Designing a minibinder against a Fur family transcriptional regulator

The target is a Fur family transcriptional regulator: MNTQKYIEDLLKSHSLKKTSARIEMLKIFLNYDYALSAKEIISHMKVSHDRVTIYRTLGSFEEHGILHKASEDSHGIRYAMCSHECPEKVHSDEHVHLICENCSQTYCLEDIKIPKIKVLEKFLAQKINYTINGVCNACLSSLKTTNG

The starting minibinder is: NEEIIEIAYQEFRRHFSREEIRRLFYQYMRIMGGEVVSRAELLRNFMHYVAEEVEDKLEQEEEAHNQ

Structure prediction before any mutation:
């Protein structure tokens, strides 16, 4: 798959200009299978990109549905994209996120479907997030080996 | 934080309500994730963040108008 063309088509579908910052940031997200923070994104991007531009790009991508908030705590937001679904149509985060309390990584569990949730008539549901706080497989395997 | 929000609102009130500026400020604070910066740097960077948001809104309005 041509990652460059995929990214360019995604940006075009959201009416976003193909700036180098936007393209580079999406390449970084496509290289990881866990959610990333702004600090992690800054560490991967070229030094020439202004930190404020990176923050704005993250905010813009979330507002457009290109990225979603996979988790949020006192240390900030961790973002992910749904690269295994339809790239031009991001649903209301219809998959589950796991936050590992041992290693602090956030995983998108795209194979797990959120059960149907009855929406109260006083509300218009625009985005549904389902989060599990627990221990990831890697950490759980380590704990089992240690505890024997 | 209220002082920074008010300064930004006075500069950008033609584009945003005070509540919208407050929303942008806390969005910005969440994105920067507890990075330690001086108050002067925080103000400068947030003003830049709002200015870029204004440019994005104007660009999007131009795109919609041309379609």
């Amino acid at each position: 798959m041509n990652t460059q063309k995929y990214i360019e088509d995604l940006l075009k579908s959201h009416s976003l200009k193909k700036t180098s910052a936007r393209i580079e940031m999406l390449k970084i997200f496509l290289n990881y299978d866990y959610a990333l923070s702004a600090k992690e994104i800054i560490s991967h991007m070229k030094v020439s990109h202004d930190r404020v531009t990176i923050y704005r790009t993250l905010g813009s991508f979330e507002e457009h549905g290109i990225l979603h908030k996979a988790s949020e705590d006192s240390h900030g937001i961790r973002y992910a994209m749904c690269s295994h679904e339809c790239p031009e149509k991001v649903h209301s985060d219809e998959h589950v996120h796991l936050i590992c309390e041992n290693c602090s990584q956030t995983y998108c569990l795209e194979d797990i479907k959120i059960p149907k949730i009855k929406v109260l008539e006083k509300f218009l549901a625009q985005k549904i997030n389902y989060t599990i706080n627990g221990v990831c497989n890697a950490c759980l395997s380590s704990l089992k080996t240690t505890n024997g | 934080n209220e002082e920074i929000i008010e300064i930004a609102y006075q500069e950008f009130r033609r584009h945003f309500s005070r509540e919208e500026i407050r929303r942008l400020f806390y969005q910005y604070m969440r994105i920067m994730g507890g990075e330690v910066v001086s108050r002067a740097e925080l103000l400068r960077n947030f003003m830049h963040y709002v200015a870029e948001e204004v440019e994005d809104k104007l660009e999007q309005e131009e795109e919609a108008h041309n379609q």

Every structure and change in binding described here comes from a computer prediction, not a measurement.

The first mutant changes the binder's H to W at position 48, in helix 3. The starting design, our reference, has no reliable pose, so the contacts of H48 are unknown. Does this substitution hurt binding?

Result: Yes, predicted binding suffers. The mutant has no reliable pose either, so no contacts explain the drop.

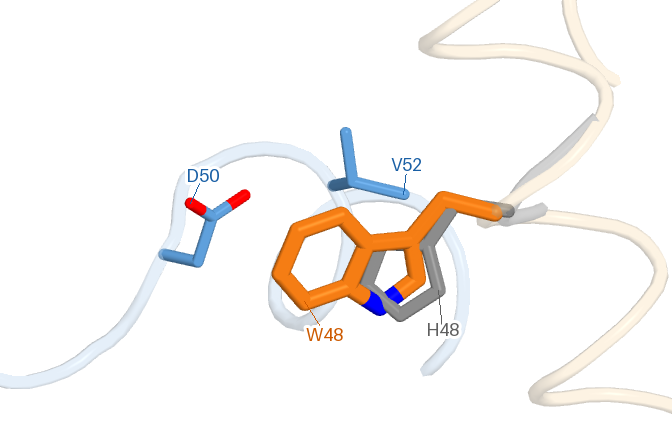
H to W at position 48, with the old side chain gray, the new one orange and target D50 and V52 blue. In every panel, a dashed line is a polar contact in that particular model; a bond that most other predictions lack is treated as absent in the text.

Are N to W at position 45 and Y to E at position 49, both in helix 3, deleterious to binding?

Result: Yes, the pair is predicted to be deleterious. The binder still finds no definite position, leaving the cause unclear.

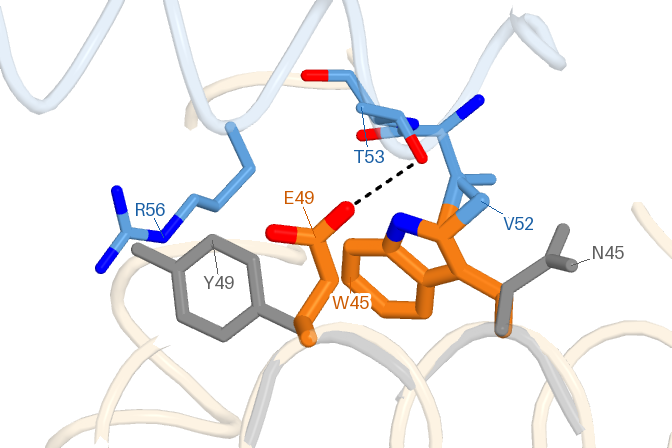
N to W at position 45 and Y to E at position 49, overlaid near target V52, T53 and R56.

What are M to Y at position 32, in helix 2, and E to Y at position 59, in helix 3, likely to do?

Result: Likely nothing. Predicted binding is about the same and the pose remains uncertain, so the reference stays.

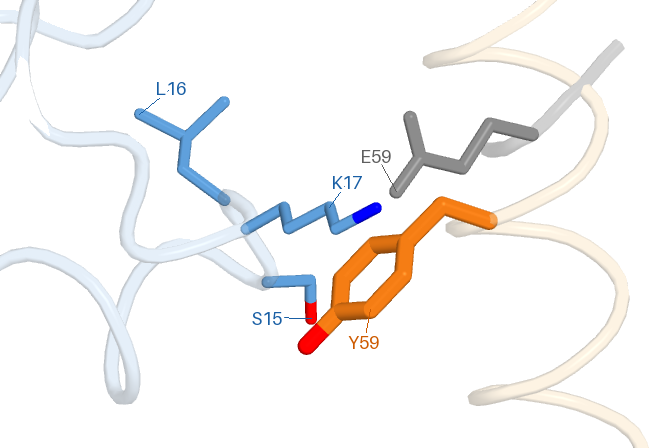
E to Y at position 59, with target S15, L16 and K17.

Before N to D at position 45 and E to A at position 63 go on an order sheet, do these helix 3 substitutions hurt binding?

Result: No, they greatly help predicted binding, and this mutant becomes the reference. In a now well-defined pose, the binder's D45 forms a salt bridge with target R51 and rests against target V52, while its A63 grazes target S15. The charge pair may help seat the helix, but neither substitution is tested alone.

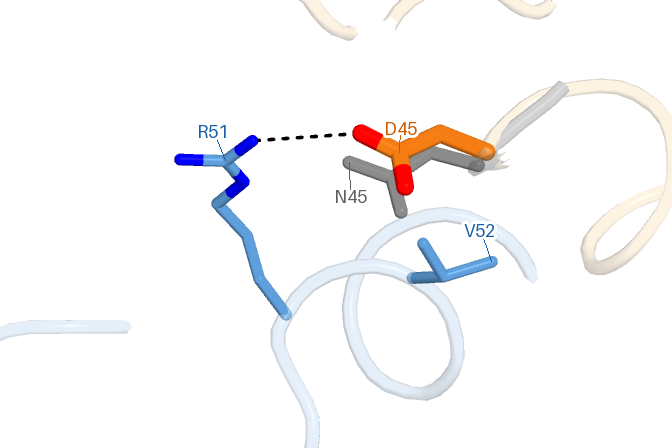
N to D at position 45, with target R51 and V52.

Next come I to S at position 31, in helix 2, and E to S at position 62, in helix 3. The isoleucine lies against target Y55, and the glutamate pairs with target K17. Is this deleterious?

Result: Yes, severely so in the prediction, and the defined pose is lost. Serine is small and uncharged, so it probably replaces neither the hydrophobic contact nor the salt bridge. Either loss could be responsible.

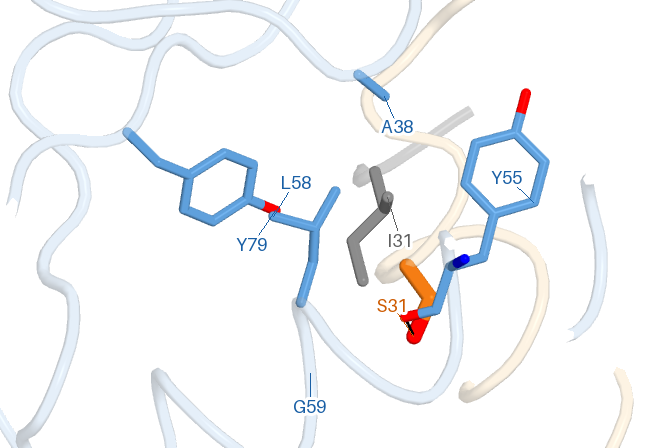
I to S at position 31, with target Y55, L58 and Y79.

What should we expect from D to M at position 45 with E to K at position 53, both in helix 3? The aspartate touches target R51 and V52, while the glutamate sits near the like charge of target E63.

Result: Far weaker predicted binding, with no dependable pose. Methionine cannot form a salt bridge with target R51, a plausible cause, though the new lysine may contribute.

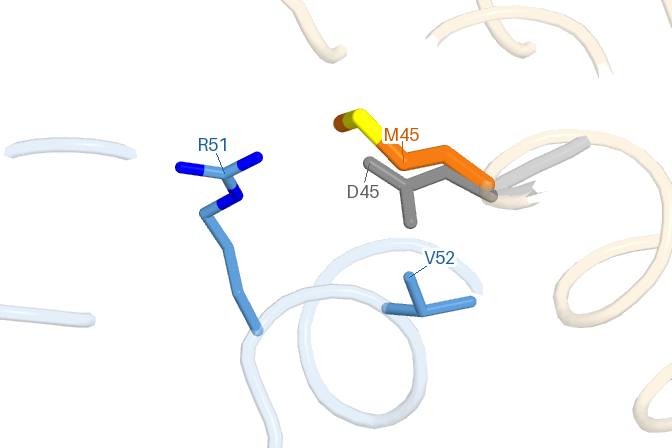
D to M at position 45, overlaid on the reference pose with target R51 and V52.

Does E to L at position 52 hurt binding? This helix 3 glutamate hydrogen bonds to target T53 and forms a salt bridge with target R56, but also lies near the negative target D50.

Result: No, it actually helps predicted binding, and the mutant becomes the reference. Leucine nestles against target V52, T53 and R56. Nonpolar packing and relief from charge repulsion appear to outweigh the lost polar bonds.

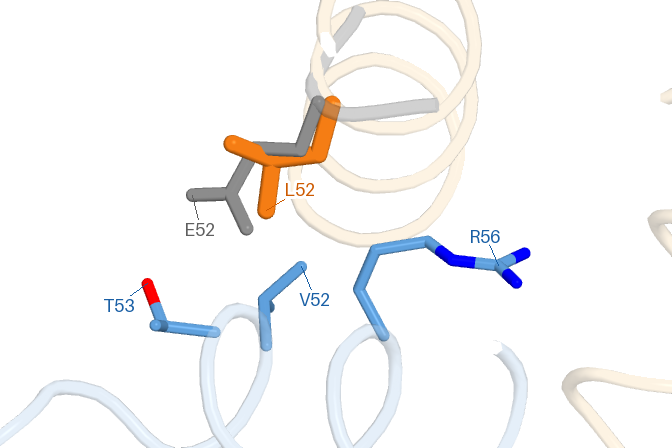
E to L at position 52, with target V52, T53 and R56.

Is L to H at position 52, together with A to S at position 63, deleterious? The leucine has the packing just described, while the alanine only brushes target S15.

Result: Yes, computed binding falls sharply and the pose becomes uncertain. The more polar histidine may fit the leucine's site poorly, although an effect of the serine cannot be excluded.

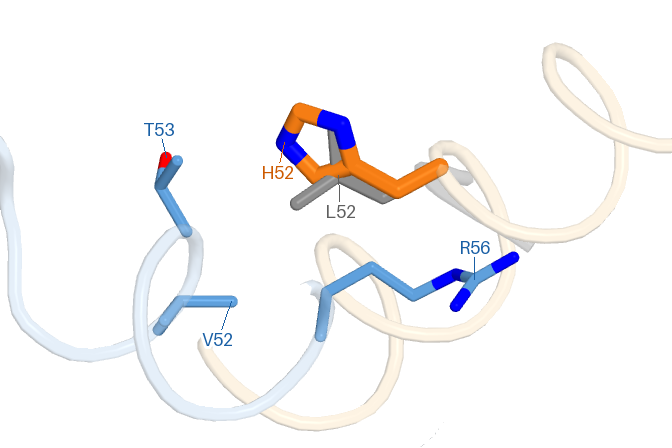
L to H at position 52, with target V52, T53 and R56.

What are E to H at position 53 and E to R at position 62 likely to do? In the reference, these glutamates form salt bridges with target R56 and K17, respectively.

Result: They greatly diminish predicted binding. The histidine hydrogen bonds to target R56, but the arginine finds no stable partner, and binder Y49 loses its hydrogen bond to target R56. Reversing the charge opposite target K17 is a reasonable suspect.

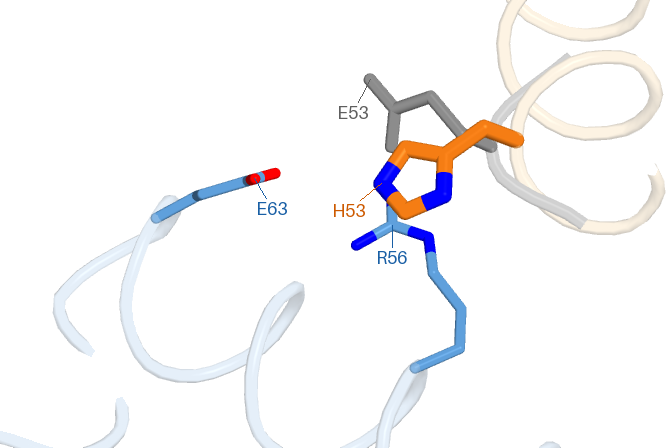
E to H at position 53, with target R56 and E63.

Would Y to M at position 28, in helix 2, and E to A at position 53 hurt binding? The tyrosine leans on target Y55, and the glutamate pairs with target R56 while lying near target E63.

Result: No, predicted binding improves, making this the reference. The methionine only skims target Y55, and the alanine still touches target R56. Binder R30 gains a backbone hydrogen bond with target I77, and binder I31 gains packing against target L58 and Y79. Meanwhile, binder E41 loses a salt bridge with target R51, and binder Y49 its hydrogen bond to target R56. Smaller side chains and less repulsion may let helix 2 settle better, but the credit belongs to the pair.

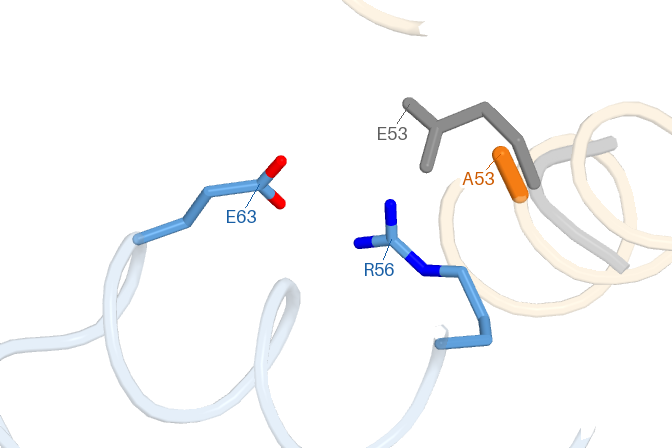
E to A at position 53, with target R56 and E63.

Is R to Y at position 30 deleterious? Besides touching target I77, this helix 2 arginine pairs with target E72 and sits near the positive target K69.

Result: No, it is predicted to be neutral, and the reference stays. Tyrosine keeps the packing against target I77 without the salt bridge or backbone bond, and binder I31 loses touch with target Y79. Reduced repulsion from target K69 may offset those losses.

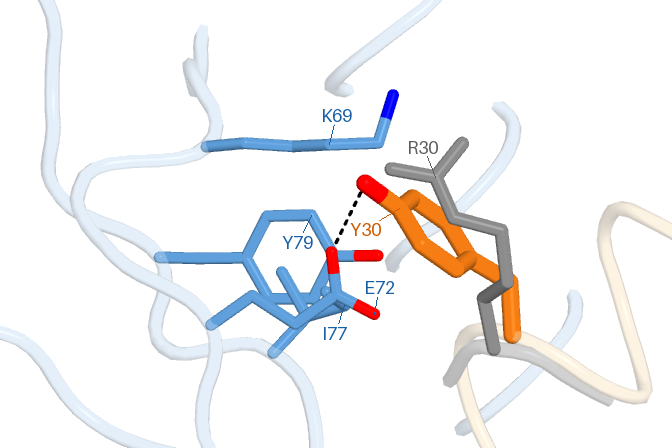
R to Y at position 30, with target K69, E72, I77 and Y79.

What are R to K at position 23, in helix 2, and E to P at position 41, in helix 3, likely to do? The arginine forms a salt bridge with target E63, while the glutamate has no consistent partner.

Result: Likely nothing, as modelled binding hardly moves. Neither new residue holds a target contact, suggesting that this salt bridge is dispensable.

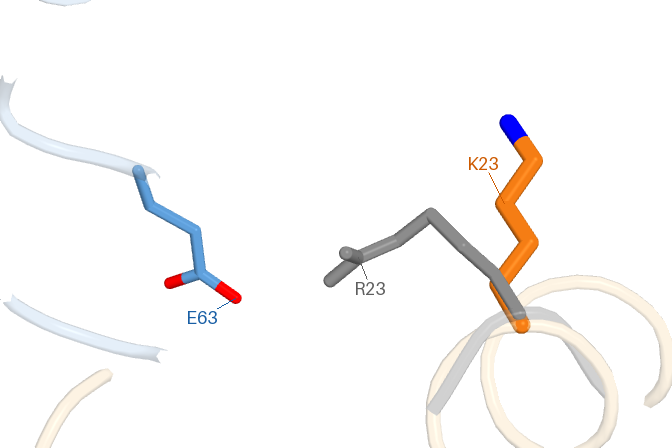
R to K at position 23, with target E63.

Does V to D at position 37 hurt binding? This loop valine makes no lasting contact with the target.

Result: No, the prediction is essentially neutral. The aspartate just reaches target R51, while binder E35 loses its salt bridge to that residue, so the added charge seems to bring no net gain.

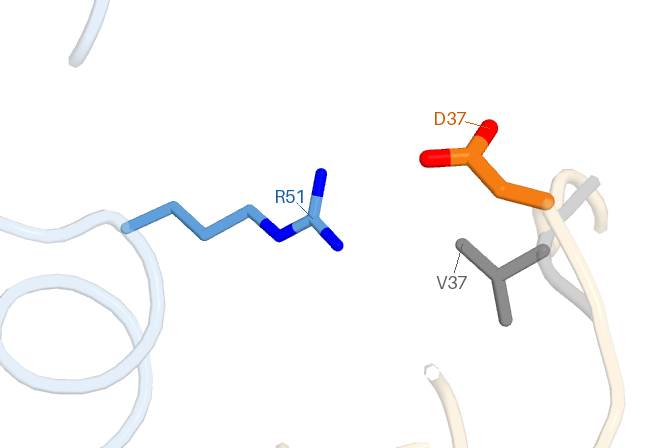
V to D at position 37, with target R51.

Are H to D at position 48 and Q to M at position 60 deleterious? On helix 3, the histidine touches target V52, and the glutamine hydrogen bonds to the backbone of target H14 and S15.

Result: No, they are computed to be neutral. Aspartate still touches target V52, and methionine rests against target H64, perhaps compensating for the lost hydrogen bonds.

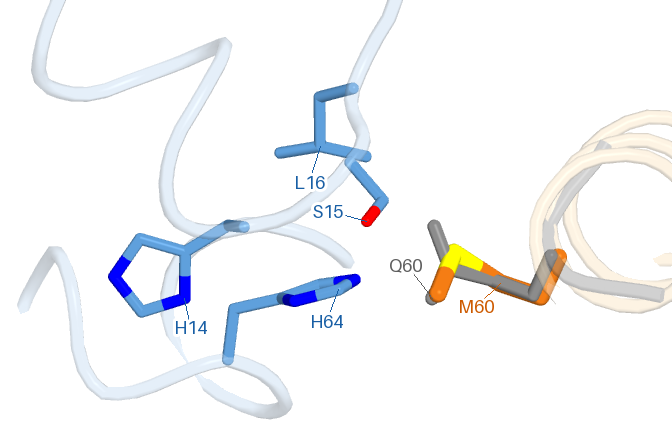
Q to M at position 60, with target H14, S15, L16 and H64.

What should H to Y at position 48 and D to E at position 56 do? The histidine contacts target V52, and the helix 3 aspartate forms salt bridges with target R22 and R56.

Result: Little or nothing to predicted binding. Tyrosine lies against target D50 and V52. The longer glutamate keeps the bridge to target R56, touches target L16 and hydrogen bonds to target S60 and H64, but loses target R22 and approaches the negative target E63. Gains and losses may cancel.

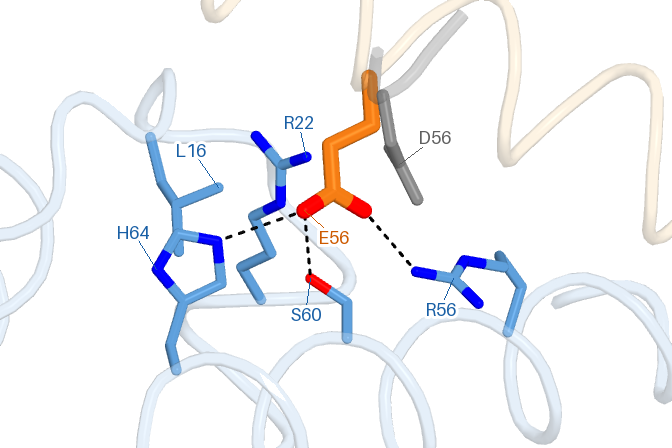
D to E at position 56, with target L16, R22, R56, S60 and H64.

Would A to H at position 63, where the alanine makes only glancing contact with target S15, hurt binding?

Result: No, it is essentially neutral in the prediction. Histidine sits against target S15 and hydrogen bonds to its backbone, while binder Q60 loses its bond to target H14. This looks like an even trade.

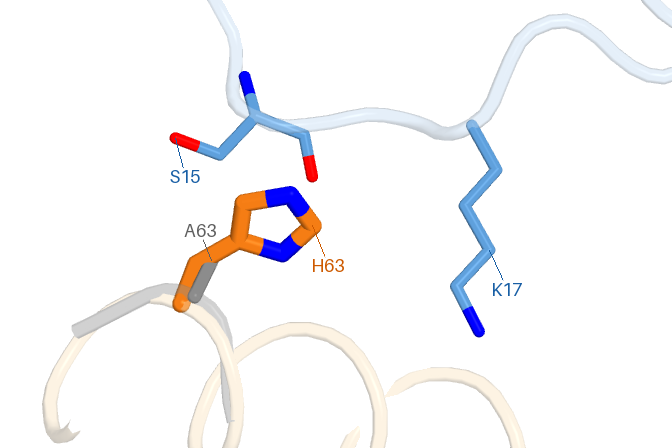
A to H at position 63, with target S15 and K17.

Are H to R at position 48 and Y to E at position 49 deleterious? Both old residues touch target V52, and the tyrosine also spans target Y55 and R56.

Result: Yes, they are predicted to be strongly deleterious. The arginine forms a salt bridge with target D50 and the glutamate with target R56, but position 49 loses its packing against target V52 and Y55. Binder E41 regains target R51, while binder R23 loses its bridge to target E63 and binder Q27 its hydrogen bonds to target R56 and E63. Since position 48 accepts aspartate and tyrosine in other mutants, the missing ring at position 49 is the likelier cause, though it is not isolated.

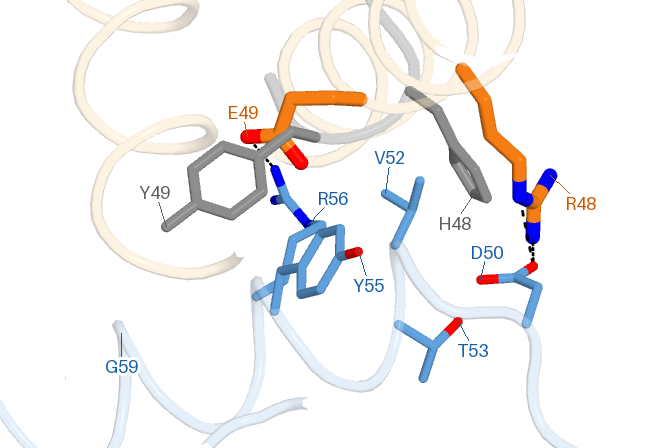
H to R at position 48 and Y to E at position 49, with target D50, V52, Y55 and R56.

The best design overall carries Y to M at position 28, N to D at position 45, E to L at position 52, and E to A at positions 53 and 63. It has a confidently modelled interface and is predicted to bind far better than the start.

Its sequence is: NEEIIEIAYQEFRRHFSREEIRRLFYQMMRIMGGEVVSRAELLRDFMHYVALAVEDKLEQEEAAHNQ

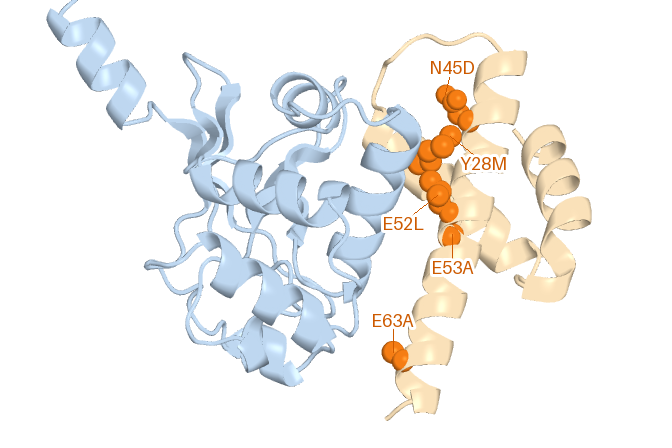
The final complex, with the target pale blue, the binder pale orange and side chains that differ from the start as orange spheres.

The predictions favor a binder with a largely nonpolar center: isoleucine at position 31 against target Y55, L58 and Y79, tyrosine at 49 across target V52, Y55 and R56, and leucine at 52 against target V52 and R56. Of these, only the leucine is supported by a single substitution. A small alanine at 53 is favored together with methionine at 28.

Around that center, they favor acidic side chains: position 62 facing target K17, position 56 facing target R22 and R56, and aspartate at 45, although in the final pose it touches target V52 without the bridge to target R51. Binder positions 23, 30, 37, 41, 60 and 63 tolerate some change. The things to avoid appear to be polar replacements at 31, 49 and 52, loss of the acid at 45 or 62, and new salt bridges that come at the expense of central packing.